# Substitutions in a nanobody against a cupin domain protein

The target is a cupin domain-containing protein from Chloroflexota.

Target sequence: MQAFGDYTVVSHHEFPECSLRVLRLEPGQEVAPHYHAHCAQSYLALDGSVEVRVGEVRTVLAPGQAQRVPTGQVHGIRPVGGPATVLSVSVPPLRADDHFPIGAATGEVVSRE

Starting nanobody, numbered sequentially along the chain: EVQLVESGGGLVQAGESLRLSCAASGSVIGVNNSGWYRQPPGKQREGVAAIYSDGVTNYAESVKGRFAISKANAKNTVYLQMNSLRPEDTAVYYCKVGVGYINYWGQGTQVTVSS

Structure prediction before any mutation:
């Protein structure tokens, strides 16, 4: 869990068929843009509102609303108008090595001066 | 790897303005978000304002309409304009830059607002 990170994992449950994660996001946090090569995901807002990006499409979820993310699609989530809590469902279960961030942090060549 | 240098904090009177700056150095490719957090005396650190890579902002309710976050991409610098400051805005303010899942933090700058 992150003290100053992009989100807090409130809970994680692993089943043969799927993974369930409950995430809390405060203003300034996000699940940064990334994709999965193996699983598809669905997000469901539990508390507060969350914006889910899938490719170029942005959808704001109010509590009780859901958004599917197909396998291979770049996606991210961020809270809107304050903090939010969201359920993430991964089918099949999310592998530890099936997370591919979009950005410099995970493979960036150090720039020369 | 990103290093952050904050400036602009200080002591001001209620109703006055301050502008905080956070200059980022090193490799800043892939920045997902930039923002400001604050820790009031005796309280937990809280998110104040964020600007995401597409320019969309999010503000804590307590600062909406008074604070404005902006970014100068050519300078790799994030600003927090703080107007109509109140004593309850007194805190250490921290700059944060997110690259992927890695957060880089500044060392903090004190803002004190007296009545």
């Amino acid at each position: 869990m992150q003290a100053f990170g992009d989100y807090t994992v409130v809970s994680h449950h692993e089943f043969p068929e799927c993974s369930l994660r409950v995430l809390r996001l405060e203003p300034g946090q996000e699940v940064a843009p990334h994709y999965h090569a193996h699983c598809a995901q669905s997000y469901l807002a539990l508390d507060g509102s969350v914006e889910v990006r899938v490719g170029e499409v942005r959808t704001v979820l109010a509590p009780g609303q859901a958004q599917r993310v197909p396998t291979g699609q770049v996606h991210g989530i961020r809270p809107v108008g304050g903090p939010a809590t969201v359920l993430s469902v991964s089918v099949p279960p999310l592998r530890a090595d099936d997370h591919f961030p979009i950005g410099a942090a995970t493979g960036e060549v150090v720039s020369r001066e | 790897e990103v290093q952050l240098v904050e400036s602009g904090g200080g002591l001001v009177q209620a109703g006055e303005s301050l502008r905080l700056s956070c200059a980022a150095s090193g490799s800043v490719i892939g920045v997902n978000n930039s923002g400001w957090y604050r820790q009031p005396p005796g309280k937990q650190r809280e998110g104040v304002a964020a600007i995401y890579s597409d320019g969309v902002t999010n503000y804590a309710e307590s600062v909406k309409g008074r604070f404005a976050i902006s970014k100068a991409n050519a300078k790799n610098t994030v600003y927090l304009q703080m107007n109509s400051l109140r004593p309850e805005d007194t805190a250490v303010y921290y700059c944060k830059v997110g690259v992927g899942y890695i957060n880089y933090w500044g060392q903090g700058t004190q803002v004190t607002v007296s009545s």

All structures and substitution effects here are computed predictions, not measurements.

## D54F, V56W and N103T

The predicted binding outlook for this mutant is strongly negative. In the starting design, Asp54 in CDR2 forms a salt bridge with target Arg78, while binder Val56 and Asn103 only graze target Arg78 and Asp6, respectively. The mutant has no reliable pose. Trading a charge pair for two bulky aromatics is a plausible cause, though the three substitutions can't be separated.

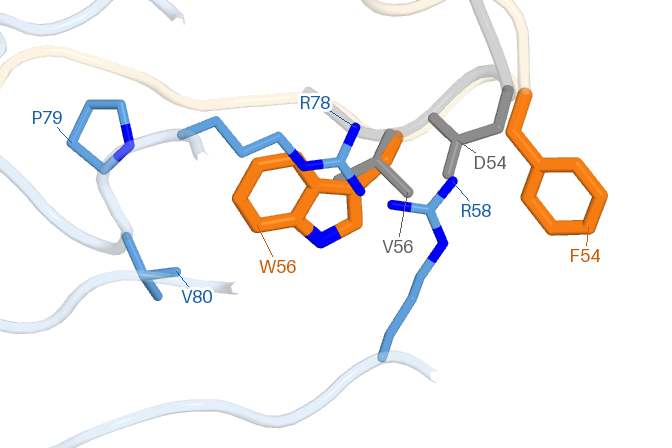
D54F and V56W laid onto the starting pose near target Arg58 and Arg78, with old side chains gray, new ones orange and target residues blue. Here and below, any dashes link polar atoms that lie close in one sampled model; the description keeps to bonds found in a majority of the models.

## G98R

G98R improves predicted affinity for the target. Gly98 in CDR3 has no steady contact, whereas arginine packs against target Glu30 and forms a salt bridge with it. The pose shifts, and binder Tyr101 gives up packing on target His99 while gaining hydrogen bonds to the backbone of target Pro33 and Ile102. A long, positive side chain probably suits this acidic neighborhood. This mutant becomes the baseline.

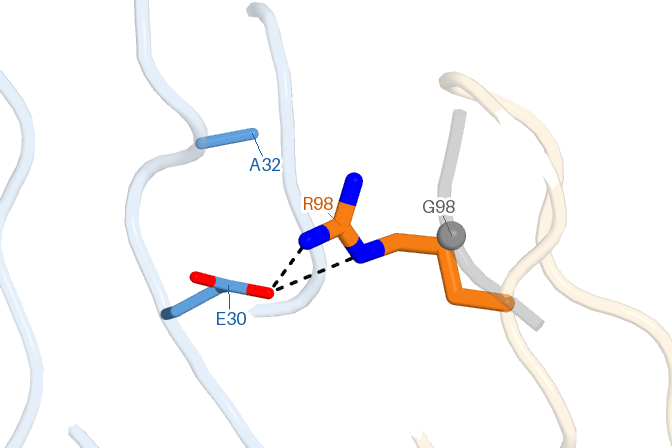
G98R with target Glu30 and Ala32.

## N58D

As far as predicted binding goes, N58D is detrimental. The baseline's Asn58, in CDR2, packs on target Pro27 and Gly82 and hydrogen-bonds to the backbone of target Pro79, Gly81 and Gly82. Aspartate packs on target Val80 and Gly81 and keeps only the Gly81 bond. Binder Arg98 also loses its salt bridge. Asparagine's amide both donates and accepts hydrogen bonds, while a carboxylate only accepts, which may explain the poorer fit.

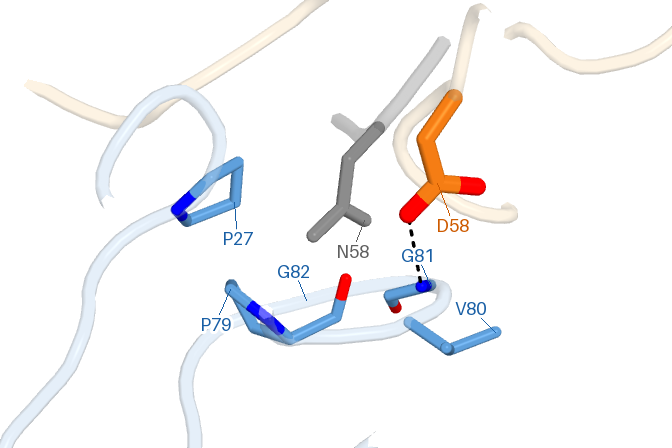
N58D with target Pro27 and Pro79 through Gly82.

## D54T and Y59H

Carrying D54T and Y59H, the modelled complex appears far less stable than the baseline. No dependable pose emerges. Threonine can't reproduce binder Asp54's salt bridge with target Arg78. Binder Tyr59 only brushes target Pro27 and Gly82, so the missing charge is the likelier culprit.

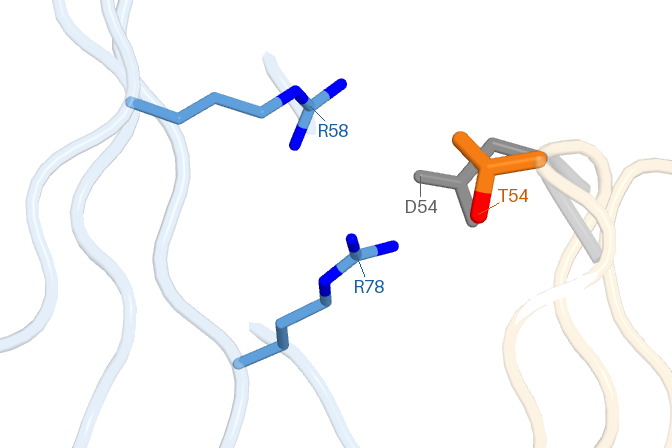
D54T laid onto the baseline pose, with target Arg58 and Arg78.

## N58V

For N58V, the predicted binding outlook is negative. Valine still packs on target Pro27, but its nonpolar side chain can't make asparagine's hydrogen bonds. The pose shifts, and binder Lys64 and Lys96 lose their bonds to the backbone of target Gly81 and Gly28, respectively. Binder Arg98 gains packing on target Gly5 and Asp6, which apparently doesn't compensate.

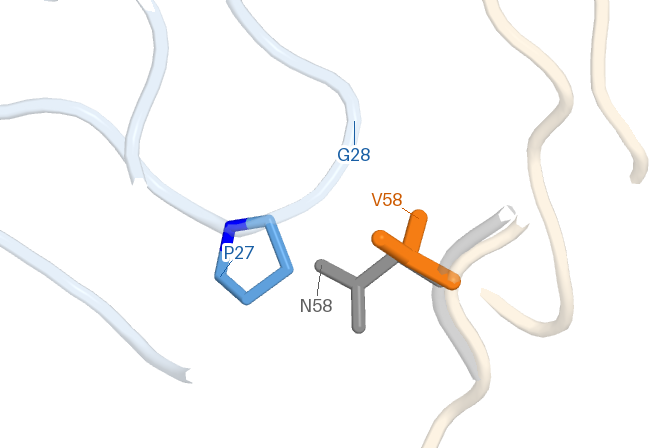
N58V near target Pro27 and Gly28, with the old binder laid onto the new pose.

## N58E

N58E sharply weakens predicted affinity. Glutamate replaces the binder's neutral amide with a negative charge on a longer arm, and the mutant can't be placed with confidence. It may be both too long and chemically mismatched for the target backbone around Pro79, Gly81 and Gly82.

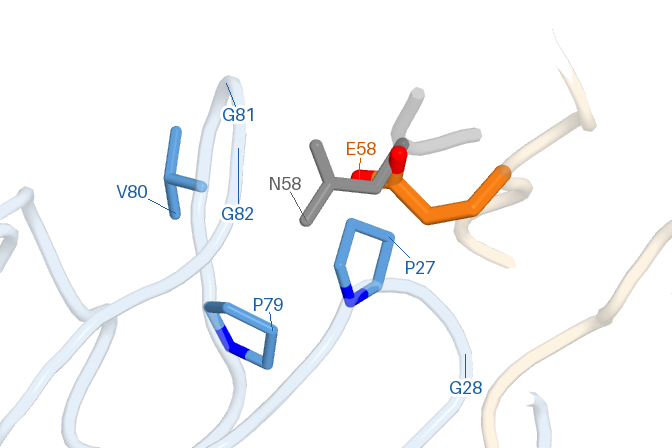
N58E with target Pro27, Gly28 and Pro79 through Gly82.

## N58L and R98E

For binding, N58L with R98E is predicted to be highly detrimental. Leucine removes binder Asn58's hydrogen-bonding amide, and glutamate puts a negative charge where binder Arg98 pairs with target Glu30. Either could account for the lack of a trustworthy pose.

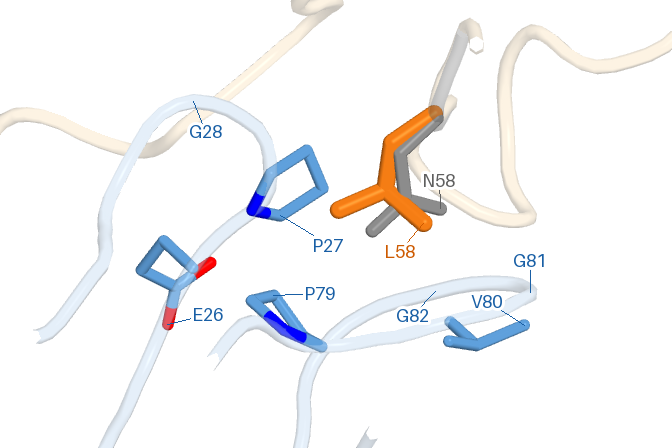
N58L laid onto the baseline pose, with target Glu26 through Gly28 and Pro79 through Gly82.

## D54T and Y59E

With D54T and Y59E, the computed complex looks much less stable than the baseline. Its pose is uncertain. The binder again loses its salt bridge to target Arg78, this time with an acid replacing the peripheral Tyr59. Similar outcomes with two different residues at 59 point toward the shared D54T, without isolating it.

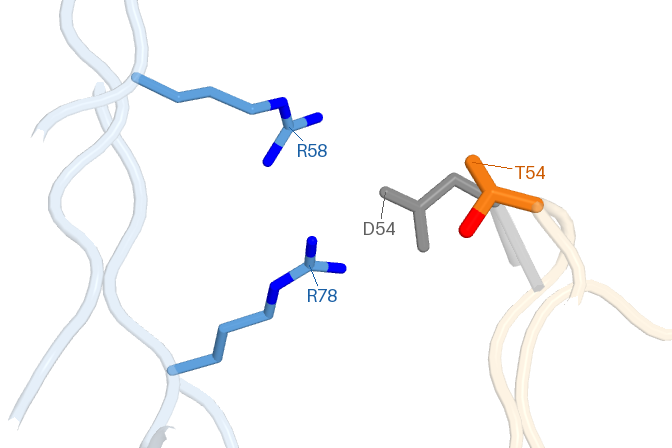
D54T laid onto the baseline pose beside target Arg58 and Arg78.

## N58M

The outlook for N58M is a steep drop in predicted binding. Methionine is flexible, but it is longer than asparagine and a poor hydrogen-bond partner for the target's Pro79 to Gly82 backbone. No convincing pose is found, suggesting that hydrophobic packing can't stand in for the amide.

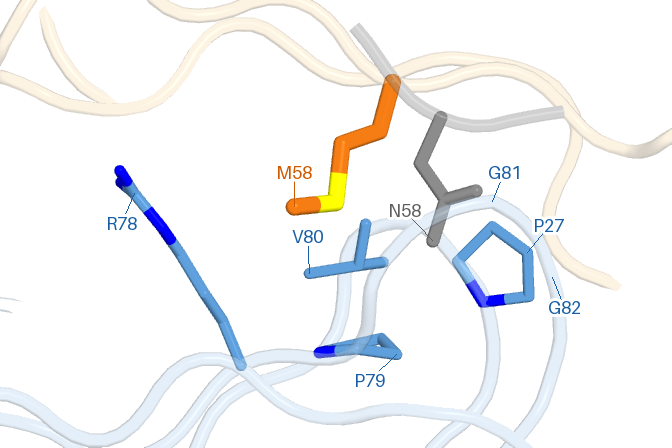
N58M with target Pro27 and Arg78 through Gly82.

## S34T and Y101L

Together, S34T and Y101L raise predicted affinity. Binder position 34, in CDR1, makes no steady target contact with either side chain. Tyr101 in CDR3 packs on target Phe4, Ala32 and Pro101 and bonds to the backbone of target Pro33 and Ile102. Leucine keeps only the packing on Phe4.

The pose shifts. The binder's Gly47 backbone now hydrogen-bonds to target Glu26, its Ala50 packs on target Pro27, and its Val56 packs on target Arg78. Binder Arg98 loses its salt bridge with target Glu30, so that pair appears dispensable. The smaller leucine may let the nanobody settle better, though S34T could contribute too. Both carry forward into the new baseline.

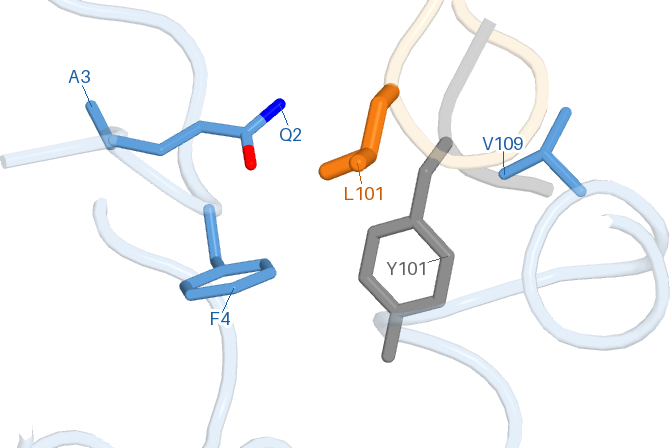
Y101L near target Gln2, Ala3, Phe4 and Val109, with the old binder laid onto the new pose.

## A50W, Y52T and N58F

This triple mutant is expected to be very damaging to binding. All three substitutions fall in CDR2. Tryptophan adds bulk where binder Ala50 meets target Pro27, and phenylalanine removes binder Asn58's amide. Threonine lacks the reach of binder Tyr52, which packs on target Gly28, Gln29 and Arg78 and bonds to the backbone of the first two. With no reliable pose, the cost can't be apportioned.

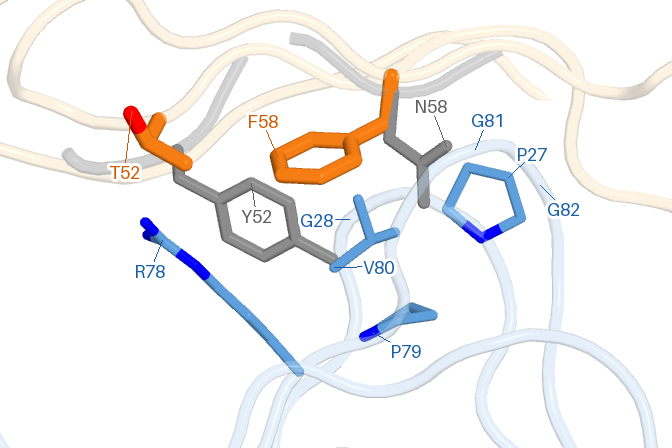
N58F and Y52T laid onto the baseline pose, with target Pro27, Gly28 and Arg78 through Gly82.

## K96G, L101I and N103S

Carrying these three CDR3 substitutions, the modelled complex appears more stable than the baseline. Binder Lys96's salt bridge and Asn103's hydrogen bond, both to target Asp6, disappear, and Gly96 only skims target Phe4. In the shifted pose, binder Ser103 packs on target Ala3 and Phe4 and bonds to the Phe4 backbone. Binder Ile101 packs on target Ala105, where leucine lay against Phe4.

Binder Arg98 also gains packing and a backbone hydrogen bond at target Phe4, and binder Tyr37 bonds to target Gln29, although Asn58 on the binder loses its bond to target Gly81. Smaller side chains at 96 and 103 may make room for the target's N-terminus, but no substitution earns the credit alone. This mutant is now the baseline.

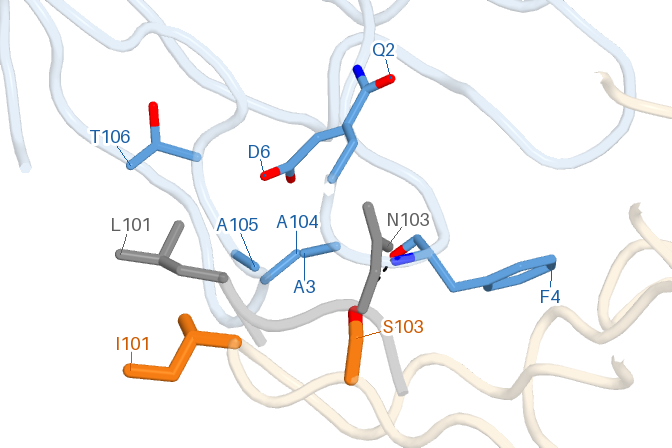
L101I and N103S with target Gln2 through Phe4, Asp6 and Ala104 through Thr106.

## N33T, N58R and G96Y

The predicted binding outlook here is very poor. Binder Asn33 in CDR1 hydrogen-bonds to target Glu30, which the shorter threonine may not reach. Arginine brings length and charge to binder position 58, and tyrosine could crowd target Phe4 from position 96. The mutant has no well-defined pose to tell these explanations apart.

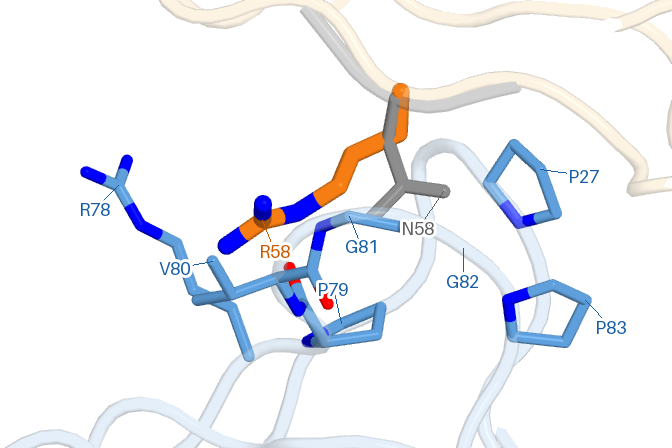
N58R laid onto the baseline pose, with target Pro27 and Arg78 through Pro83.

## N58S

N58S greatly reduces predicted affinity. Serine keeps the binder's packing on target Pro27 and its bond to the Gly82 backbone, but loses the Pro79 bond and the packing on Gly82. Binder Trp105 gains a contact with target Gln2. Serine may be too short to span the loop as asparagine does, though these modest changes don't fully explain so large a drop.

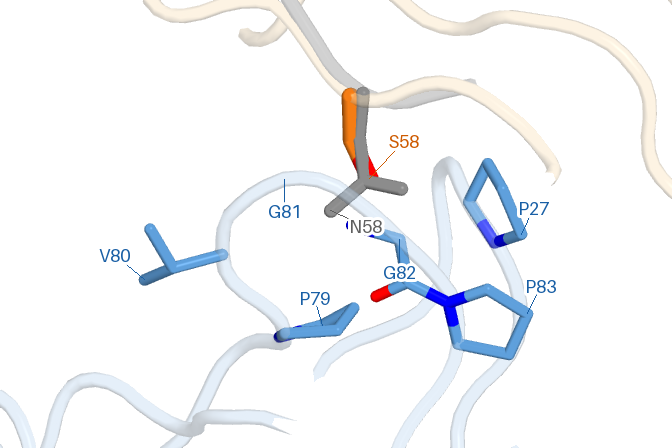
N58S with target Pro27 and Pro79 through Pro83.

## A50H

In terms of modelled binding, A50H is severely detrimental. Binder Ala50 sits against target Pro27, whereas histidine packs on target Phe4 and Gly28 in a shifted pose. Binder Asn33 loses its bond to target Glu30, and binder Tyr37 loses its bonds to target Pro27 and Gln29. New contacts, including a salt bridge from binder Asp54 to target Arg58, don't make up the difference. The ring is probably too large for this spot.

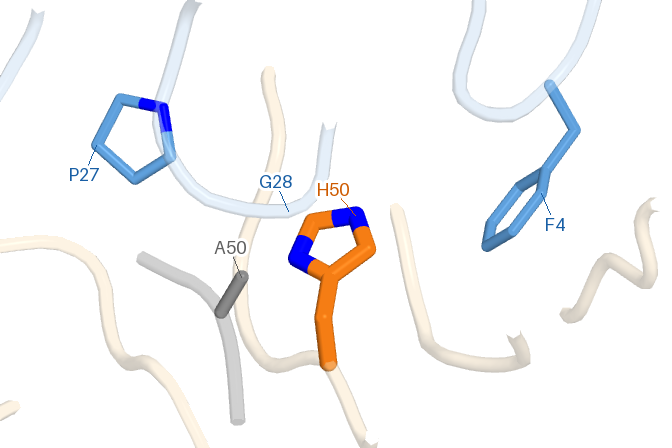
A50H with target Phe4, Pro27 and Gly28.

## Y52R and V97A

With Y52R and V97A, the complex is predicted to be far less stable than the baseline. Its pose can't be resolved with confidence. Arginine removes the aromatic ring lying against target Gly28, Gln29 and Arg78, and brings a positive charge close to Arg78. Binder Val97 has only a glancing contact with target Phe4, so Y52R is the likelier cause, though alanine could alter CDR3's shape.

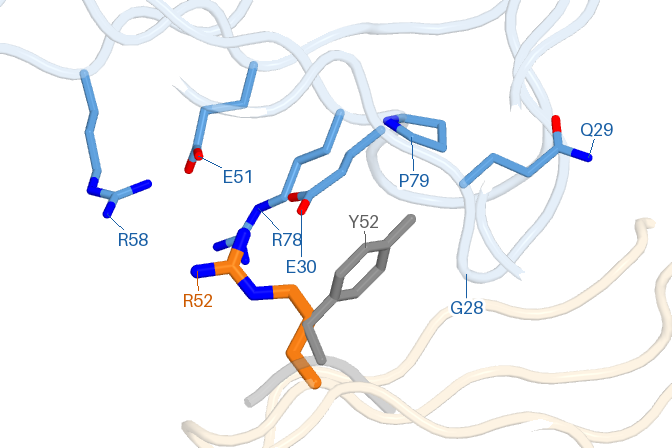
Y52R laid onto the baseline pose, with target Gly28 through Glu30, Arg58 and Arg78.

## The final design

The best design overall comes from the K96G, L101I and N103S mutant. Relative to the start, it carries S34T, K96G, G98R, Y101I and N103S. It is predicted to bind far better, with a confidently modelled interface.

Final sequence: EVQLVESGGGLVQAGESLRLSCAASGSVIGVNNTGWYRQPPGKQREGVAAIYSDGVTNYAESVKGRFAISKANAKNTVYLQMNSLRPEDTAVYYCGVRVGIISYWGQGTQVTVSS

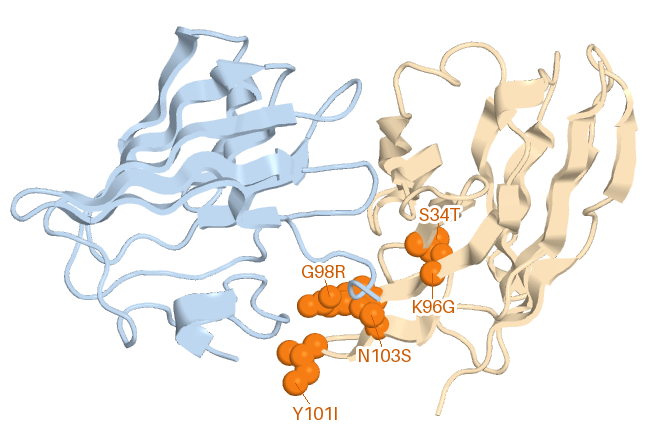
The whole final complex, with the target pale blue, the binder pale orange and side chains that differ from the start as orange spheres.

## What this target wants from a binder

The predictions favor keeping the starting CDR2 contacts. Binder position 58 suits asparagine, which bonds to the backbone of target Pro79 and Gly82. Aspartate, glutamate, valine, methionine and serine each fare worse as single substitutions. Position 50 appears to need a small side chain against target Pro27. Tyr52 along target Gly28 and Gln29, Asp54 opposite target Arg78, and Asn33 at target Glu30 also look worth keeping, although they are only ever changed in combinations.

In CDR3, the predictions favor arginine at 98, which ends up packing on target Phe4 and pairing with target Asp6. They also favor the combination of glycine at 96, isoleucine at 101 and serine at 103. The binder's framework completes the interface: Tyr37 reaches target Phe4, Pro27 and Gln29, while Arg45 and Trp105 pack on the target's N-terminus.

The changes to avoid, on these predictions, are replacing the amide at 58, adding bulk at 50, and giving up the aromatic ring at 52 or the negative charge at 54.